Biochemist: The target is a MerR family transcriptional regulator from Clostridium, possibly just one domain of it.

Target sequence: KELGMSLDEIKEIIQNPNFEKIGDSSSKEAKALAELHKKWLCIYWDKYSKEAHVGVAQMYVYDERFKEYYDKHGDGLAEFLRDAIVEYTRDR

Starting binder, 88 residues: GYSEEELEDLVDDIEHIIAANEYYRYGEPPAELFSDAERRELLRLLRELARLDPEGIDALFVFLAENKDASLEEIKERLRELIAEAAR

Backbone model:
């Protein structure tokens, strides 16, 4: 269900063996991940803000607990997600 | 049902939602995340609800989406309410 999207879809994408191309933040896959993350945040945000989106993504890299939240699913994933979001918001 | 690992992920998900909402509202990450004691209590409540009525977990996340300013105490209060309803 839509409200059951507590990042489960993002986690499943991350755990897919074909996702070993972490590091191409401008790829179609990276853009799709950023879009999915935006969709998830917008369940809880009244209005999308790309500045807030980038800020939250930076928090994932610089706060050890949030970095572990993503990196437990794949080394470097927090940084990849942040880079994907930065590229996504630059293009919009 | 929910495994213990899945229940711990739910605690992390809730903390993540709260932190992202605080960042959205105030422009900075929260000064403090959940303490170990707060995490343990939230896990205990989630475990109890999941055992009694797993669909109550969905209701909790609906509450989070509808109450974006909810504090941890308000979230725990909602959990206790859902547990009481499930126990009837």
């Amino acid at each position: 269900k839509e409200l059951g999207m507590s990042l489960d879809e993002i986690k499943e994408i991350i755990q897919n063996p074909n996702f070993e191309k972490i590091g191409d933040s401008s790829s179609k896959e990276a853009k799709a991940l950023a879009e999915l993350h935006k969709k998830w945040l917008c369940i809880y945000w009244d209005k999308y803000s790309k500045e807030a989106h980038v800020g939250v993504a930076q928090m994932y890299v610089y706060d050890e607990r949030f970095k572990e939240y993503y990196d437990k699913h794949g080394d470097g994933l927090a940084e990849f997600l942040r880079d994907a979001i930065v590229e996504y918001t630059r293009d919009r | 049902g929910y495994s213990e690992e899945e229940l711990e992920d739910l605690v992390d998900d809730i903390e993540h939602i709260i932190a992202a909402n605080e960042y959205y509202r105030y422009g900075e990450p929260p000064a403090e995340l959940f303490s170990d004691a707060e995490r343990r209590e939230l896990l205990r409540l989630l475990r109890e609800l999941a055992r009694l009525d797993p669909e109550g977990i969905d209701a909790l996340f609906v509450f989070l989406a509808e109450n974006k300013d909810a504090s941890l105490e308000e979230i725990k209060e909602r959990l206790r309410e859902l547990i009481a309803e499930a126990a009837r």

Where is the site?

Structural biologist: It is a largely helical surface, with aromatic side chains bordered by charged ones. The binder faces it with its first and third helices and adjoining loops. All structures and binding effects here are model predictions, and experiments might show otherwise.

Biochemist: The starting design is our baseline, and step one is D12V/A65L. In the first helix, D12 touches target Y69 and pairs with K72; in the third, A65 meets target Y44.

Structural biologist: The modelled interaction stays about level, so neither change is kept. V12 contacts target F66 and Y69, and L65 adds I43. The extra packing may be offset by lost salt bridges.

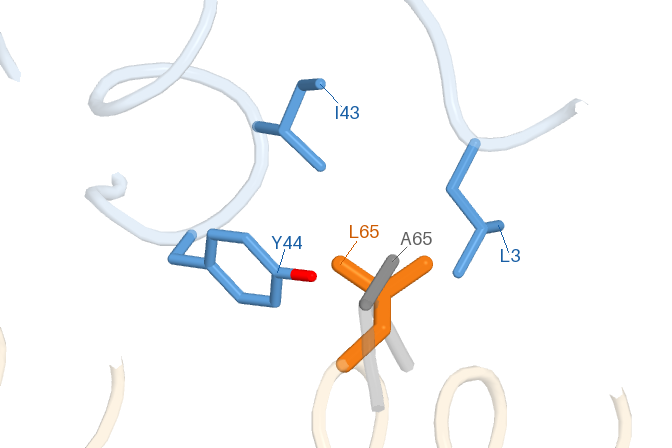
A65L beside target L3, I43 and Y44, with the old side chain gray, the new one orange and target residues blue. The close-ups each come from a single predicted structure, whose polar contacts are dashed; the text counts only contacts that most of the models share.

Biochemist: What about A20V? This first-helix alanine only grazes target L41, W45 and V56.

Structural biologist: It is favored by the calculation and becomes the baseline. V20 rests against target W40 and W45. Its two methyl groups probably fill hydrophobic space that alanine leaves open.

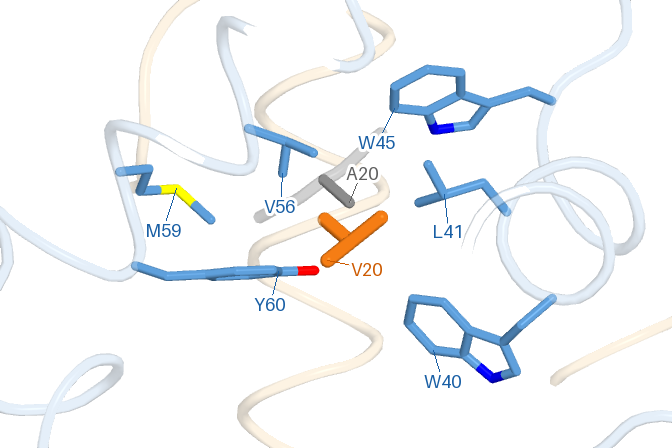
A20V among target W40, L41, W45 and V56.

Biochemist: Next is D12H/A19S. D12 still meets target Y69 and K72, while A19, in the same helix, lies against F66.

Structural biologist: The calculation is indifferent, and the baseline stands. H12 keeps target Y69 without the salt bridge, and S19 touches M59 and F66. A small polar residue seems tolerable at 19, at least in this pairing.

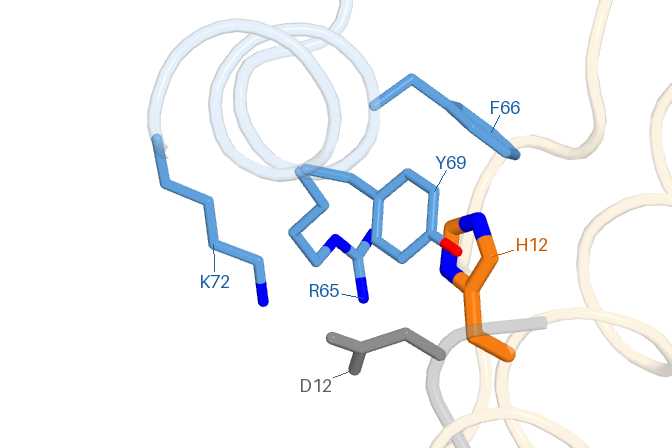
D12H near target F66, Y69 and K72.

Biochemist: And H16R? The histidine sits among target W40, Y60, Y69 and Y70, hydrogen-bonding to Y70.

Structural biologist: The modelled interaction hardly moves, so histidine stays. R16 retains only target W40 and Y69, and binder D13 loses its salt bridge to target K11. The contacts don't explain why these losses cost so little.

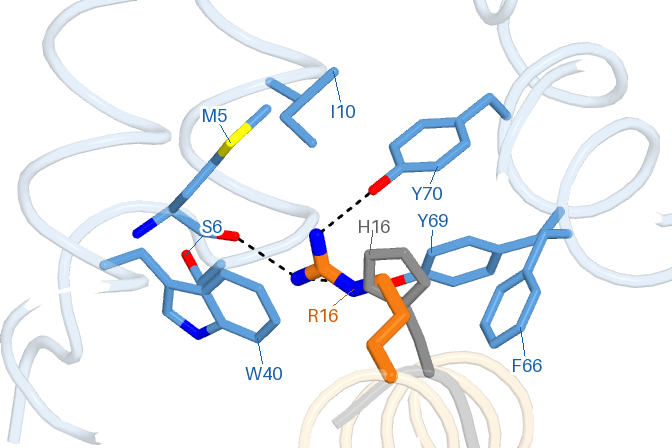
H16R with target W40, F66, Y69 and Y70.

Biochemist: L33R alters a loop leucine that leans on target R65 and F66.

Structural biologist: It is neither favored nor disfavored, and is left behind. R33 stays against target R65, gives up F66 and pairs with E68. Plausibly, the new salt bridge compensates for the hydrophobic contact.

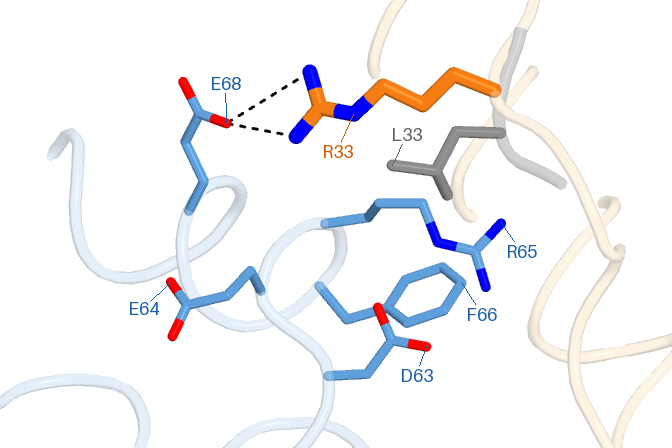
L33R near target R65, F66 and E68.

Biochemist: How about D9E/Y23V, both in the first helix? D9 pairs with target K72, and Y23 covers G55, V56 and M59.

Structural biologist: The modelled interaction gets stronger, and both changes join the baseline. E9 forms a salt bridge with target K11, and V23 fits against A52, G55 and V56. Binder H16 gains target F66 but loses its Y70 hydrogen bond, while binder A19 gains M59. Glutamate's reach or valine's compactness could be responsible; this step cannot separate them.

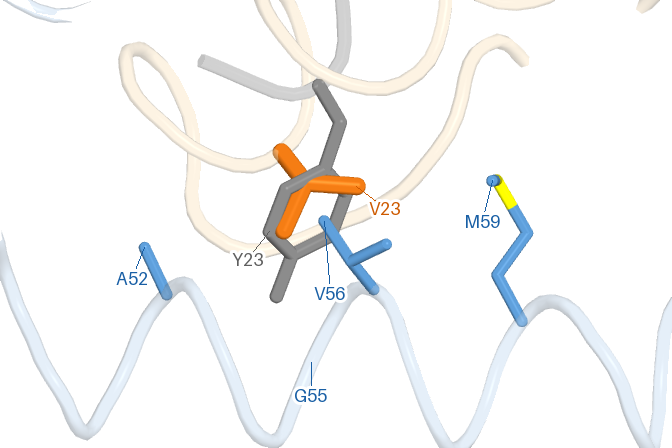
Y23V facing target A52, G55, V56 and M59.

Biochemist: Then A19P, where alanine now contacts target M59 and F66?

Structural biologist: The calculation strongly disfavors it, so alanine remains. P19 touches the same residues, which suggests a backbone problem. Proline lacks the amide hydrogen needed for helical hydrogen bonding and may distort this central stretch of the interface.

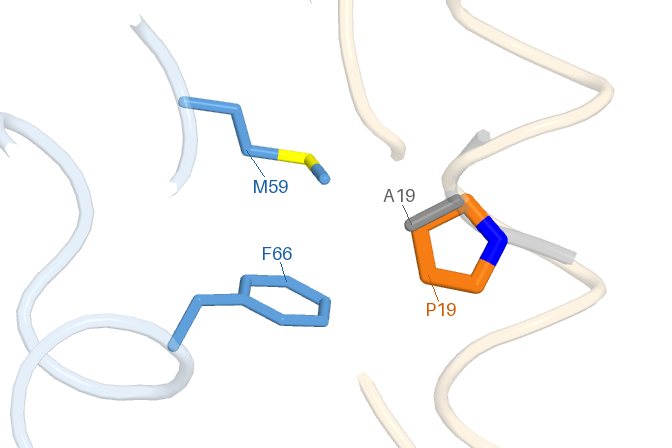
A19P against target M59 and F66.

Biochemist: D58Q changes a third-helix aspartate with no consistent target contact.

Structural biologist: The modelled interaction is essentially unchanged, as is the baseline. Q58 only brushes target K1, probably too lightly to matter.

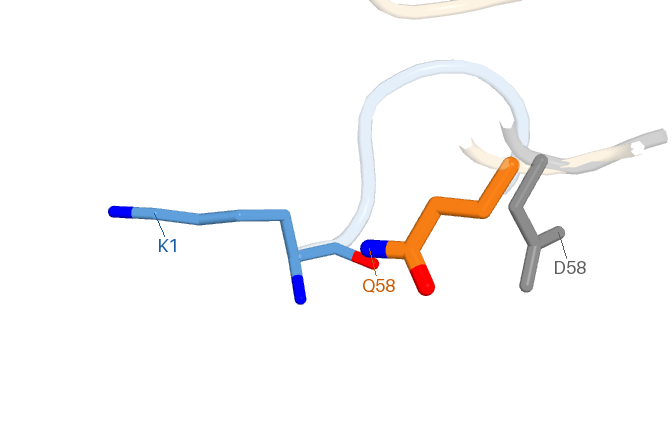
D58Q near target K1.

Biochemist: What happens with I17Y/L64F? I17, in the first helix, rests on target Y44, which L64 in the third just skims.

Structural biologist: The modelled interaction gets weaker, and the pair is dropped. Y17 still meets target Y44 and F64 hardly does, while binder A65 loses contact with it. The added rings may crowd this area, though neither can be blamed individually.

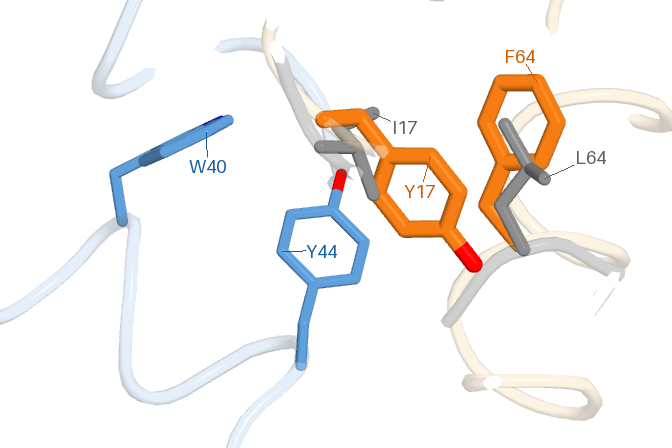
I17Y/L64F beside target W40 and Y44.

Biochemist: And E5A, early in the first helix, where glutamate makes no lasting target contact?

Structural biologist: The calculation shows no real preference, so E5 stays. Alanine doesn't engage the target either, suggesting that this position lies outside the interface.

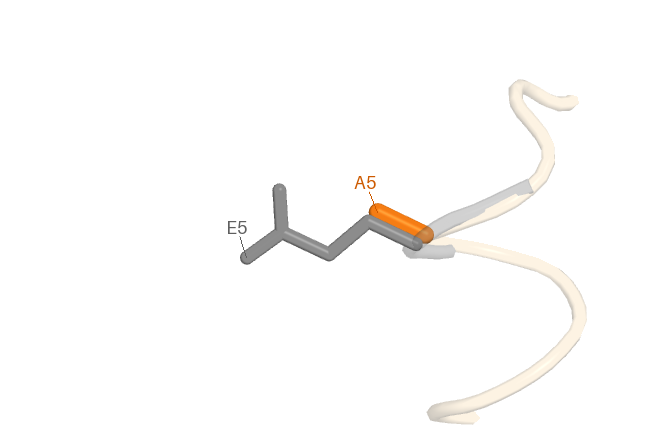
E5A, with no target residue close enough to draw.

Biochemist: Now V23R/L33H. V23 contacts target A52, G55 and V56, and L33 contacts R65 and F66.

Structural biologist: This pair is disfavored by the calculation and discarded. R23 loses target A52, and H33 loses F66. Arginine may suit the small nonpolar patch poorly, and histidine lacks the salt bridge that R33 offered in exchange. Either could contribute.

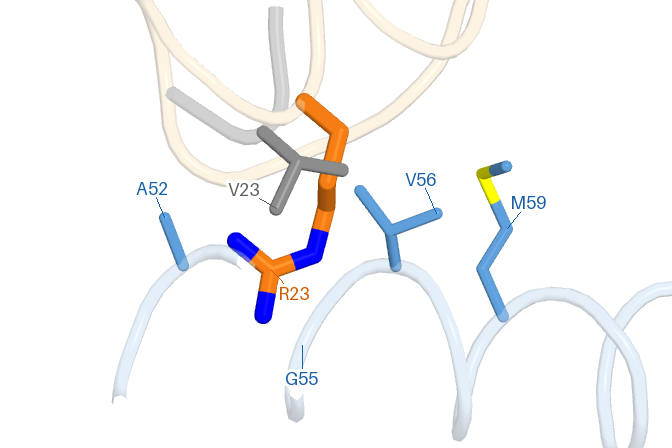
V23R facing target A52, G55, V56 and M59.

Biochemist: What of A19R/V20A? A19 lies against target M59 and F66, and V20 against W40, L41 and V56.

Structural biologist: The result is a weaker modelled interaction, so the baseline holds. R19 keeps both contacts, but A20 scarcely reaches target L41, W45 and V56. Since A20V alone was favored, reversing it probably accounts for some of the loss, though arginine may add to it.

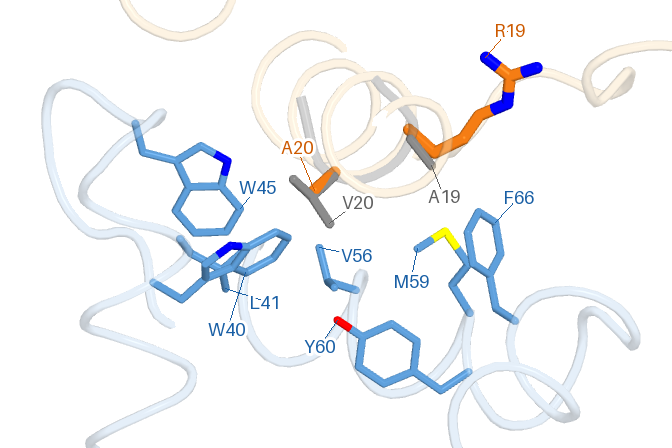
A19R/V20A among target W40, L41, V56, M59 and F66.

Biochemist: A65T replaces the alanine next to target Y44.

Structural biologist: The modelled interaction is much the same, and alanine is retained. T65 adds target L3, and binder D58 hydrogen-bonds to the target backbone at K1. There seems to be room here, but little reward for filling it.

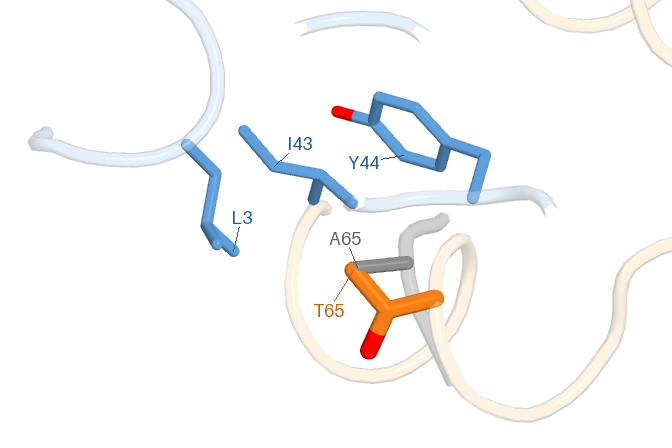
A65T beside target L3, I43 and Y44.

Biochemist: And D12P? In this baseline, the aspartate contacts only target Y69.

Structural biologist: The calculation favors it, making it the new baseline. P12 still lies against target Y69. Elsewhere, the backbone of binder loop residues P30 and A31 hydrogen-bonds to target R65, and binder D58 settles against K1. Valine and histidine, each with a second change, brought no gain here. Proline's backbone restraint may therefore adjust how the binder sits, although the local contacts don't establish that.

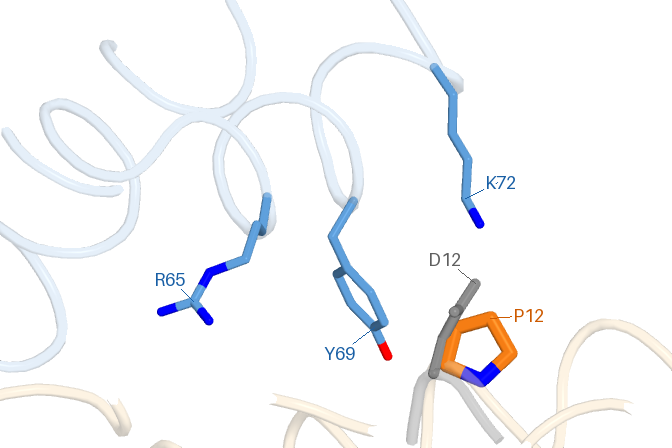
D12P near target R65, Y69 and K72.

Biochemist: Then D58S? D58 now touches target K1 and hydrogen-bonds to its backbone.

Structural biologist: It makes no appreciable difference to the calculation and isn't adopted. S58 has no persistent target contact, implying that the link to the target's chain end contributes little.

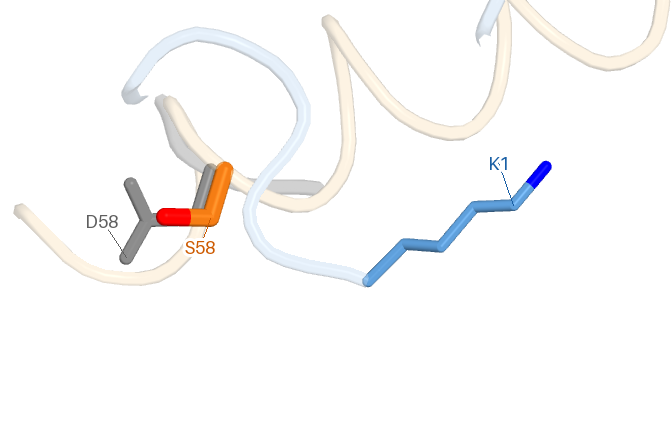
D58S near target K1.

Biochemist: I17V shortens the side chain resting on target Y44.

Structural biologist: The modelled interaction holds steady, and isoleucine stays. V17 still reaches target Y44, so the extra carbon appears dispensable.

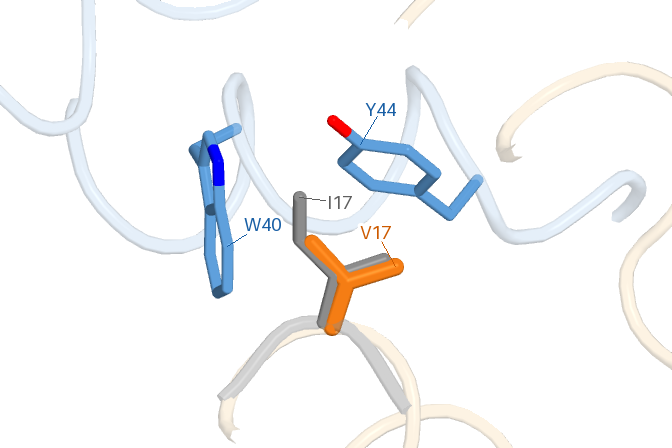
I17V beside target W40 and Y44.

Biochemist: What about Y24Q/D58Q? Y24, in the first helix, contacts target W45 and hydrogen-bonds to the K47 backbone, while D58 holds K1.

Structural biologist: The calculation rates it about even, so neither change carries forward. Q24 keeps target W45 without the hydrogen bond, and Q58 just grazes E2 and L3. Both lost hydrogen bonds are probably peripheral.

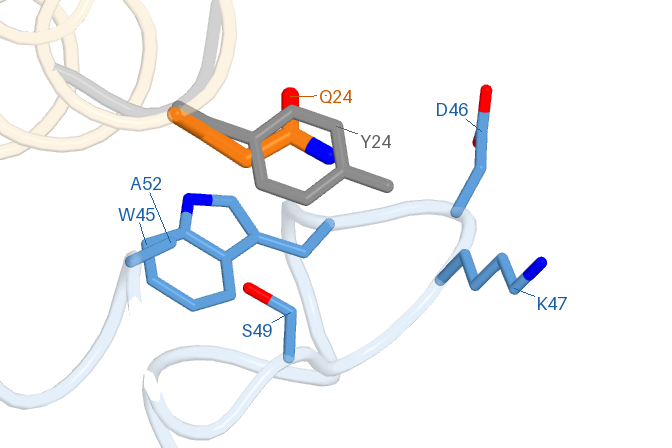
Y24Q near target W45, D46 and K47.

Biochemist: Which design is best overall?

Structural biologist: The one carrying D9E/P12 in place of the original aspartates at 9 and 12, along with A20V and Y23V. Its modelled interaction is far stronger than the starting design's, and the interface is predicted with confidence.

Final binder: GYSEEELEELVPDIEHIIAVNEVYRYGEPPAELFSDAERRELLRLLRELARLDPEGIDALFVFLAENKDASLEEIKERLRELIAEAAR

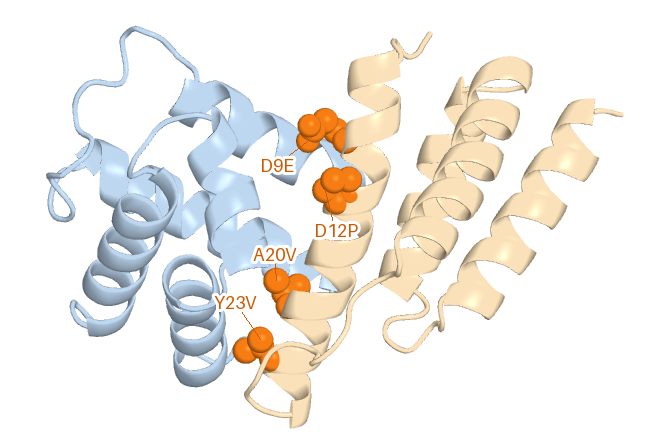
The final complex, with the target pale blue, the binder pale orange and side chains that differ from the start as orange spheres.

Biochemist: So what does this target want from a binder?

Structural biologist: The predictions favor a first helix that lays compact nonpolar side chains along the site. Valine at 20 fills the space by target W40, L41 and V56, and proline at 12 meets Y69. Alanine at 19 faces target M59 and F66, and a medium aliphatic residue at 17 meets Y44. Valine at 23, over target G55 and V56, was favored together with glutamate at 9.

Polar contacts complete the predicted interface. Binder E9 pairs with target K11 and K72, D13 with K11, and K68 with D46. Binder H16 sits in the aromatic cluster, hydrogen-bonding to target Y60 and Y69, though arginine does about as well. The binder's loop holds target R65 through its backbone and F66 through L33. Binder positions 5, 24, 58 and 65 appear more forgiving.

Above all, the predictions argue against proline at 19, despite its benefit at 12. They also disfavor added aromatic bulk at 17 and 64 together, arginine at 23 with histidine at 33, and arginine at 19 with position 20 trimmed back to alanine.